The target was the phosphotransferase system EIIB component type 2/3 domain-containing protein from Eubacteriales.

Target sequence: MVNRKVRILVACGAAIAQSSMLQMMISSYLDKKKVSYDIQKCTFYELQNKIQAWNPDFVYTVGQPPFQMREGLHHDGMSIFTGVGRDKTLAELYDMIQKLEA

Starting nanobody, numbered sequentially along the chain: QVQLQESGGGLVQAGGSLTLSCAVSGLTFSINAMGWFRQAPGKEREFVAAIFRMIPLTYYTDSVKGRFTISRDNAKNTVFLQMNSLKPEDTAVYYCAAALPGGELDPSDPSSWDYWGQGTQVTVSS

Backbone model:
């Protein structure tokens, strides 16, 4: 686990409600786990620029963004958004955070 | 608080079609998903279909795939179940259900659903 805030970026196509739901669910979970984090949201239009400027540790999306990301950066947020399989996906995020280096 | 009212049940011949409706009132902006369950005499309630409010995602139990279609009209706060190619084994009381956001949702588990309608009888004769 790193000794800094974990940076999480959430994104969706045009529907701001989808990324807002990801932000809410991830924030609530990490607050309960007492993880130090920063979270930002954007649309797929902004996503490449936001990745470059902010250098997130993890990117969660609702839907498929129109470009590839480096291995390990992009994660499917559909289960977090719908609630179907949310607990498993959030537990996997927590595990990755604990193994995060640098 | 959410209230659900089903309608459209009745008697239909095998091979026929029927459309069920579920009118939703109350705090409708908070609903994550709507679903249909059914219960035949002497059996447990079983999942039929689900639809999400904010994304075009649906689920169906295997026995109804290709025959039943769940849909919604958000302007009227109404969810529909179009039932085609009906069989005698589809005979049941059909219940509408709603799930609020925030919890784990297993569509097939009745305990994942927060609100229920009163039910409407569908009878399919041979």
């Amino acid at each position: 686990m790193v000794n800094r805030k974990v940076r999480i970026l959430v994104a969706c196509g045009a529907a701001i409600a989808q990324s807002s739901m990801l932000q809410m669910m991830i924030s609530s979970y990490l607050d309960k786990k007492k993880v130090s984090y920063d979270i930002q949201k954007c649309t797929f239009y902004e996503l490449q620029n936001k990745i470059q400027a902010w250098n997130p540790d993890f990117v969660y999306t609702v839907g498929q963004p129109p470009f590839q990301m480096r291995e390990g950066l992009h994660h499917d947020g559909m289960s977090i958004f719908t609630g179907v399989g949310r607990d498993k996906t959030l537990a996997e995020l927590y595990d990755m955070i604990q193994k995060l280096e640098a | 608080q959410v209230q659900l009212q089903e309608s459209g049940g009745g008697l239909v011949q095998a091979g026929g079609s029927l459309t069920l409706s579920c009118a939703v009132s109350g705090l409708t902006f908070s609903i994550n998903a709507m679903g249909w369950f059914r219960q035949a005499p002497g059996k447990e309630r079983e999942f039929v279909a689900a639809i999400f409010r904010m994304i075009p995602l649906t689920y169906y139990t295997d026995s109804v795939k290709g025959r039943f279609t769940i849909s919604r009209d958000n302007a009227k706060n109404t969810v529909f179940l179009q039932m085609n190619s009906l069989k005698p084994e589809d005979t049941a009381v059909y219940y509408c259900a709603a799930a609020l956001p925030g919890g784990e949702l297993d569509p097939s588990d009745p305990s994942s659903w927060d609100y229920w309608g009163q039910g409407t009888q569908v009878t399919v004769s041979s």

All structures and effects on binding described here were computed, so they are plausible estimates rather than measurements.

The first variant combined L57I in CDR2 with G103K in CDR3. L57 had grazed target T82, and the G103 backbone had hydrogen-bonded to target R86. The variant scored below the starting design, which remained the baseline. It could not be placed confidently on the target, leaving the cause unclear.

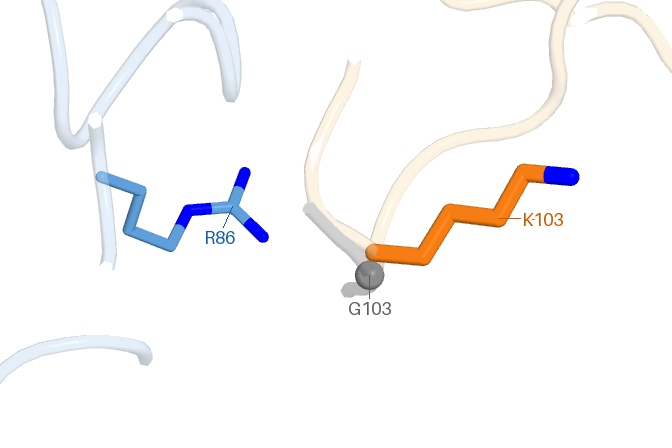
G103K near target R86, with the old side chain in gray, the new one in orange and the target in blue. The close-ups each come from a single predicted structure, whose polar contacts are dashed; the description keeps to bonds found in a majority of the models.

F52I and L105I replaced side chains that had rested on target T82 and V84, respectively; L105 had also shared a backbone hydrogen bond with target G83. Predicted binding was weaker, and no reliable pose emerged. Isoleucine branches close to the backbone, which may have fitted poorly at either site.

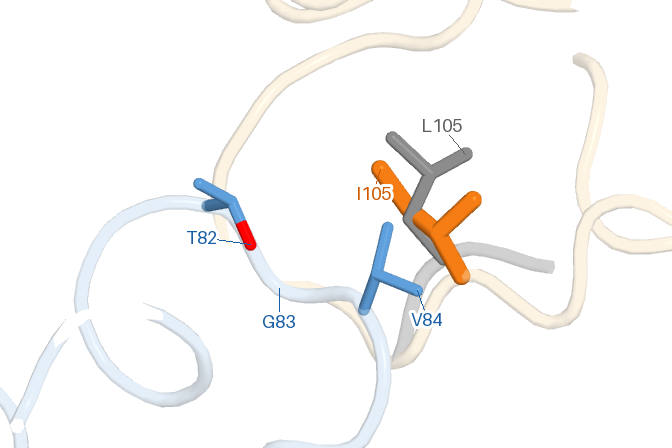
L105I beside target T82, G83 and V84.

G103W and L105M altered the glycine bonded to target R86 and the leucine lying against target V84. The modelled interaction got much weaker. The pose was uncertain, so an oversized indole and a more flexible methionine were only possible explanations.

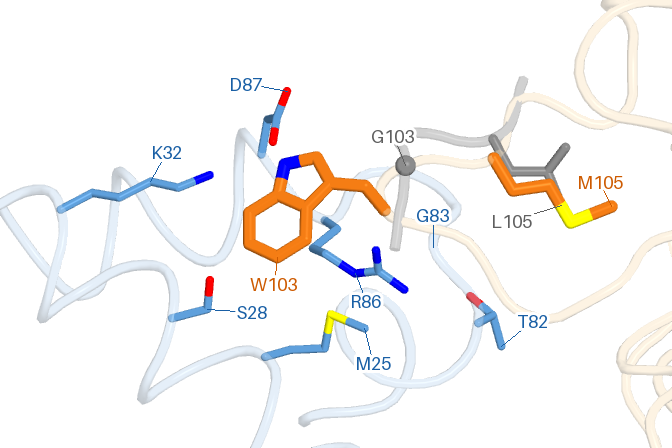
G103W and L105M with target M25, G83, R86 and D87.

G103F and L105I changed the same positions, facing target R86 and V84. This variant scored far below the baseline and also lacked a dependable pose. A rigid ring at 103, branching at 105, or both may have disturbed CDR3.

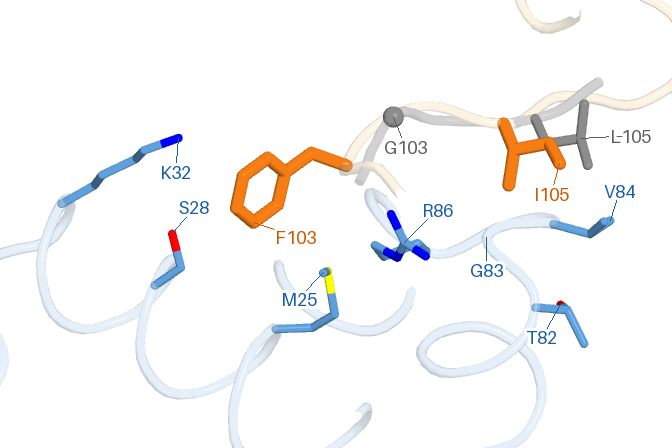
G103F and L105I with target M25, G83, V84 and R86.

In CDR2, F52A removed the ring resting on target T82, while M54Y replaced the methionine against target F81. The pair was predicted to weaken binding greatly. No convincing complex resulted, though lost packing at 52 was a plausible contributor.

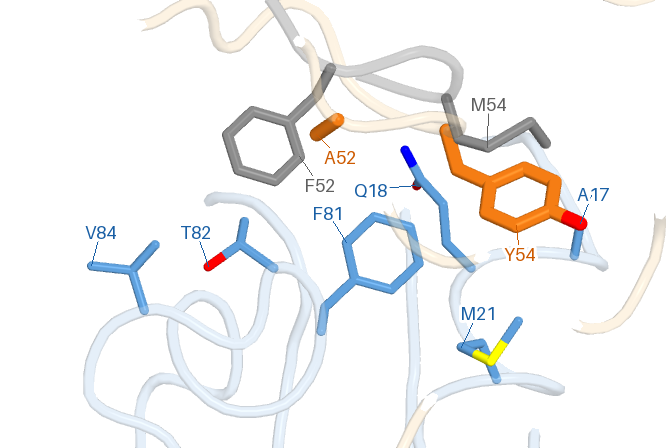
F52A and M54Y near target Q18, F81 and T82.

I55V shortened a side chain touching target M78 and F81, and E104R replaced a glutamate hydrogen-bonded to the backbone of target G85, R86 and D87. Predicted binding was far weaker, with no trustworthy pose. Although arginine would avoid repulsion from target D87, it probably could not replace the carboxylate as a hydrogen-bond acceptor.

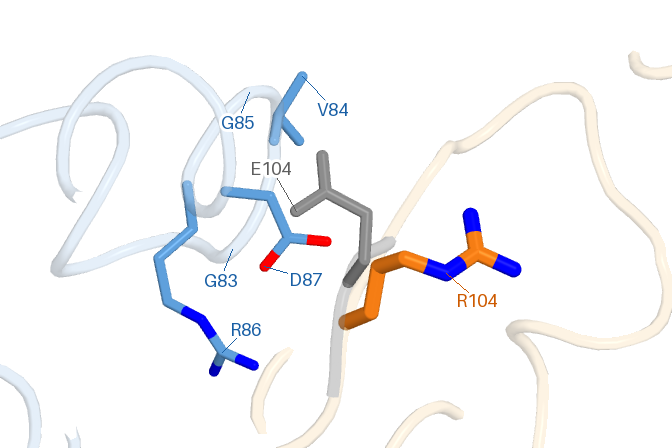
E104R beside target G85, R86 and D87.

P101F replaced a CDR3 proline that had only brushed target M21, and G103K replaced the glycine bonded to target R86. The variant scored above the starting design and became the baseline. F101 lay against target M21 and M25, while K103 lost the backbone bond and merely skimmed G83 and R86. Binder M54 gained contact with target A17, and binder I55 lost target M78. Aromatic packing on the helical methionines was the likeliest benefit, although P101F was not tested alone.

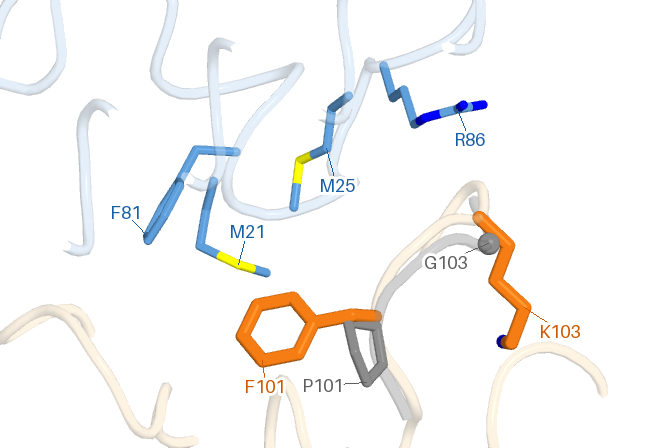
P101F and G103K with target M21, M25, F81 and R86.

F52Y added a hydroxyl to the ring on target T82, and E104D shortened the acid bonded to the target's G85–D87 backbone. Together they were expected to hurt considerably, and the pose was unresolved. Aspartate may have fallen short of that backbone, or the hydroxyl may have lacked room.

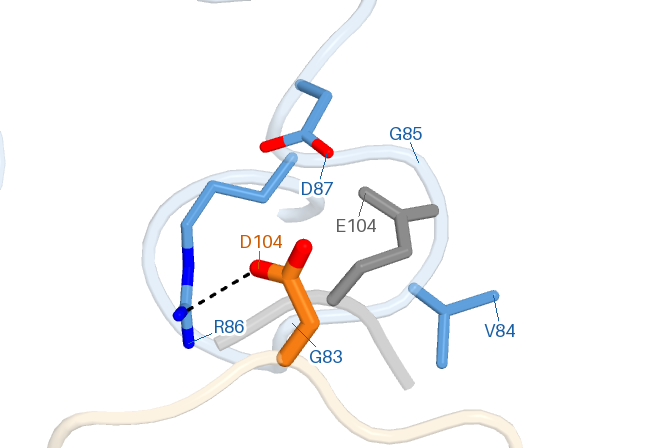
E104D near target G85, R86 and D87.

F52Y was next paired with E104I, again changing the contacts with target T82 and G85–D87. The modelled interaction became far weaker, without a credible pose. Isoleucine could not supply glutamate's side-chain hydrogen bonds, but the tyrosine also remained a suspect.

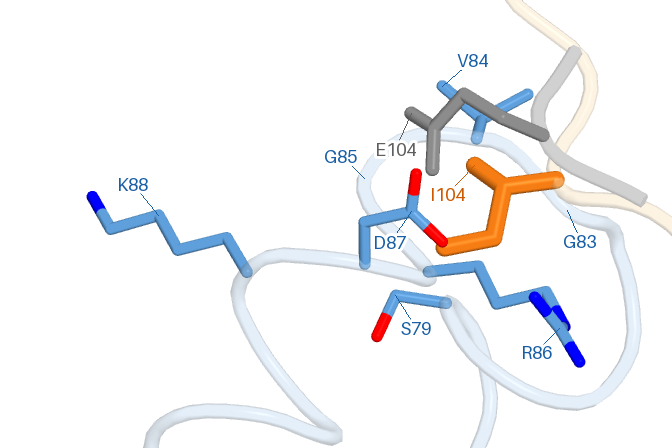
E104I, overlaid on the baseline pose, with target G85, R86 and D87.

M54L and I55V changed neighbours in CDR2. M54 had touched target A17 and F81 and bonded through its backbone to Q18, while I55 had touched F81. Predicted binding was stronger, and both substitutions entered the baseline. L54 kept the Q18 bond and the F81 contact, V55 met target M78 as well as F81, and binder L57 also reached M78. These compact aliphatic side chains may have let the loop settle better on the hydrophobic patch.

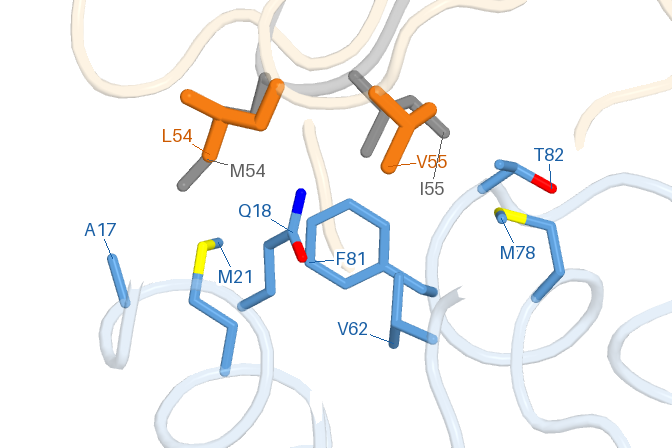
M54L and I55V against target Q18, M78 and F81.

F52W enlarged the ring on target T82, while E104F replaced the glutamate holding the target's G85–D87 backbone. The variant fell far below the baseline and could not be positioned reliably. Crowding at 52 and lost hydrogen bonds at 104 were both plausible causes.

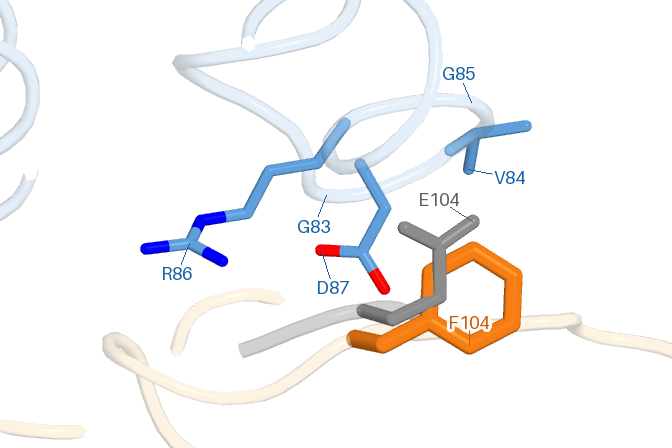
E104F, overlaid on the baseline pose, beside target G85, R86 and D87.

S30I changed a CDR1 residue with no consistent target contact, and L105F changed the leucine lying on target G83 and V84. The pair was predicted to strengthen binding and was carried forward. I30 likewise made no consistent contact. F105 kept the backbone bond and packing with G83 but no longer lay on V84. A flat ring may have suited the exposed glycine backbone, though the contacts did not clearly explain the gain.

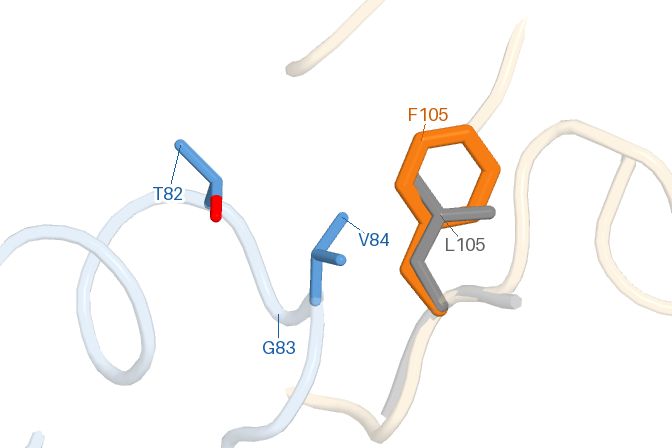
L105F beside target T82, G83 and V84.

L54S replaced the leucine against target F81, and E104Y replaced the glutamate bonded to target G85–D87. The modelled interaction weakened sharply, and the binder's placement was uncertain. The pair probably sacrificed both hydrophobic packing and polar anchoring.

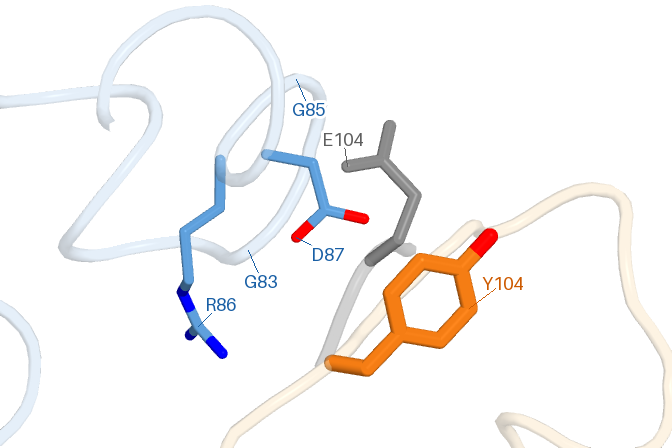
E104Y near target G85, R86 and D87.

F101N removed the ring that by then covered target M21, M25 and F81, while P107K replaced the CDR3 proline on target V84. Predicted binding was much weaker. No firm pose was found, but polar side chains were presumably poor partners for these nonpolar surfaces.

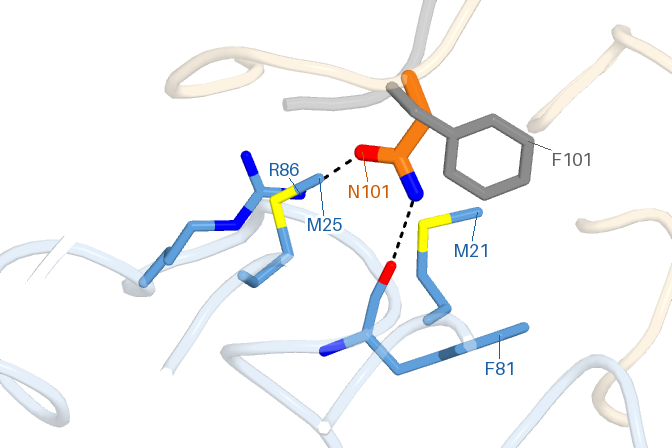
F101N with target M21, M25 and F81.

N32L replaced the CDR1 asparagine hydrogen-bonded to the backbone of target T82, and K103G reverted the lysine skimming target G83 and R86. The variant scored far below the baseline. L32 touched T82 without the hydrogen bond, and binder F101 lost target M25. Binder G102 and G103 regained backbone bonds to R86, which apparently could not offset those losses.

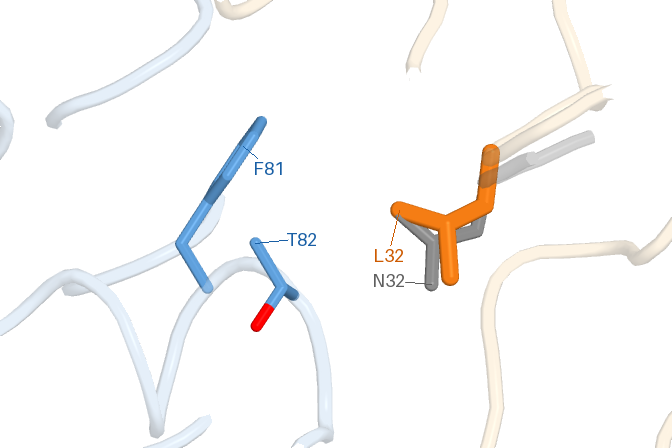
N32L beside target F81 and T82.

V55Y and F101Y put tyrosines where valine had contacted target M78 and F81 and phenylalanine had contacted target M21, M25 and F81. They were expected to hurt binding severely. Y55 additionally reached target Q18 and V62, and binder G102 bonded to target R86, but Y101 lost F81 and binder L57 lost M78. The added bulk and polarity may have displaced better-fitting hydrophobic contacts.

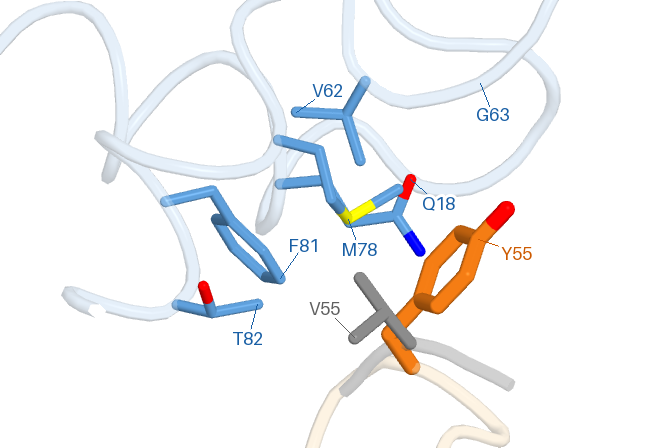
V55Y among target Q18, V62, M78 and F81.

L54Y changed the leucine on target F81, and Y59T shortened a CDR2 residue that had lightly touched target V84. The modelled interaction got weaker. Y54 retained the F81 contact and the backbone bond to target Q18, whereas T59 had no stable contact. These small differences left the reason unclear.

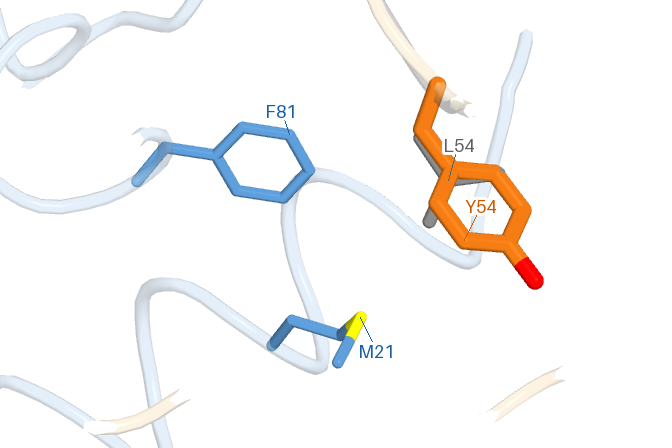
L54Y near target M21 and F81.

F52L and F105L exchanged the rings on target T82 and G83 for leucines. Predicted binding dropped steeply. L52 still met T82, and L105 kept its backbone bond while shifting its packing to target V84. Binder Y59 and E104 gained packing on target V84 and R86, respectively, but binder L54 lost its bond to target Q18, and F101 lost target M25 and F81. One or both rings may therefore have helped orient the whole interface.

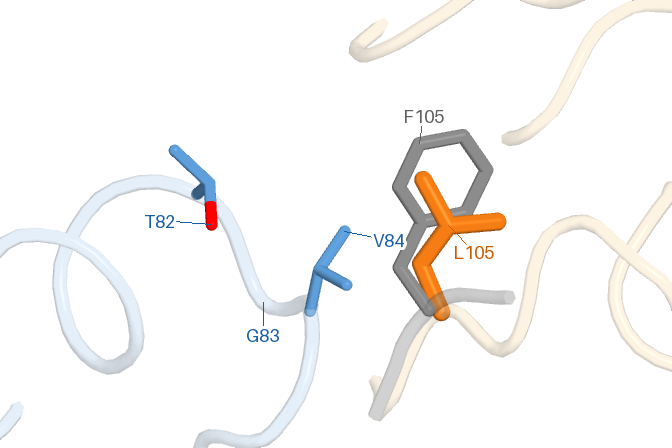
F105L with target T82, G83 and V84.

F101M replaced the ring on target M21, M25 and F81, and P107L replaced the proline on target V84. The pair was predicted to weaken binding greatly. M101 kept the methionine contacts but lost F81, and L107 only grazed V84. More flexible side chains probably filled these sites less snugly.

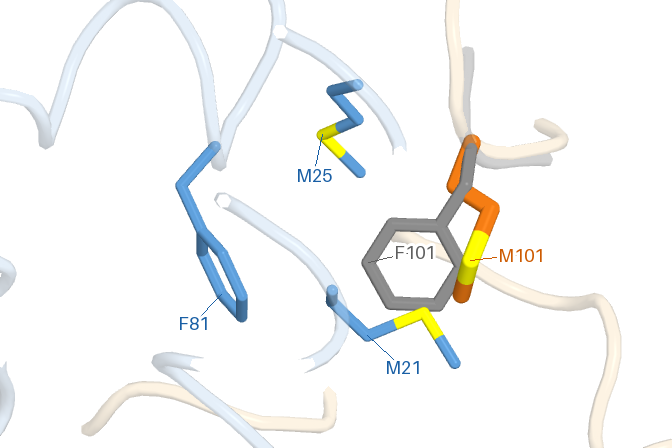
F101M against target M21, M25 and F81.

The best design carried S30I, M54L, I55V, P101F, G103K and L105F. It scored far above the starting nanobody, and its interface was predicted with confidence.

Final sequence: QVQLQESGGGLVQAGGSLTLSCAVSGLTFIINAMGWFRQAPGKEREFVAAIFRLVPLTYYTDSVKGRFTISRDNAKNTVFLQMNSLKPEDTAVYYCAAALFGKEFDPSDPSSWDYWGQGTQVTVSS

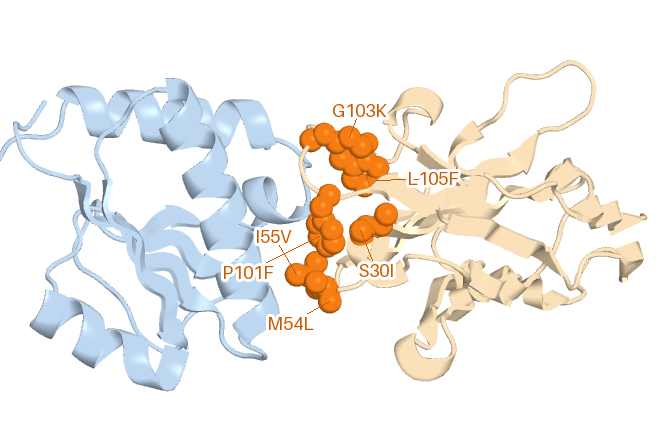
The final complex, with the target in pale blue, the binder in pale orange and the side chains that differ from the start as orange spheres.

The predictions favored a binder that combined hydrophobic packing with hydrogen bonds to the target's backbone. In CDR3, they favored phenylalanine at 101 over target M21, M25 and F81, phenylalanine at 105 on target G83 with its backbone bond intact, and proline at 107 against target V84. In CDR2, they favored phenylalanine at 52 on target T82 and the aliphatic L54, V55 and L57 across target F81 and M78. The main polar side chains were binder N32, bonded to the backbone of target T82, and binder E104, bonded to that of target G85–D87 despite the nearby negative charge.

The predictions argued against replacing binder N32, F52, E104 or P107. They also disfavored variants with aromatics at 103, tyrosine at 54 or 55, serine at 54, isoleucine or methionine at 105, and asparagine, tyrosine or methionine at 101. Because substitutions always came in pairs, these preferences remained inferences, and I30 and K103 in particular had no demonstrated benefit of their own. G103K and I55V each appeared in both a losing and a winning variant, so one poor pairing was not enough to rule a substitution out.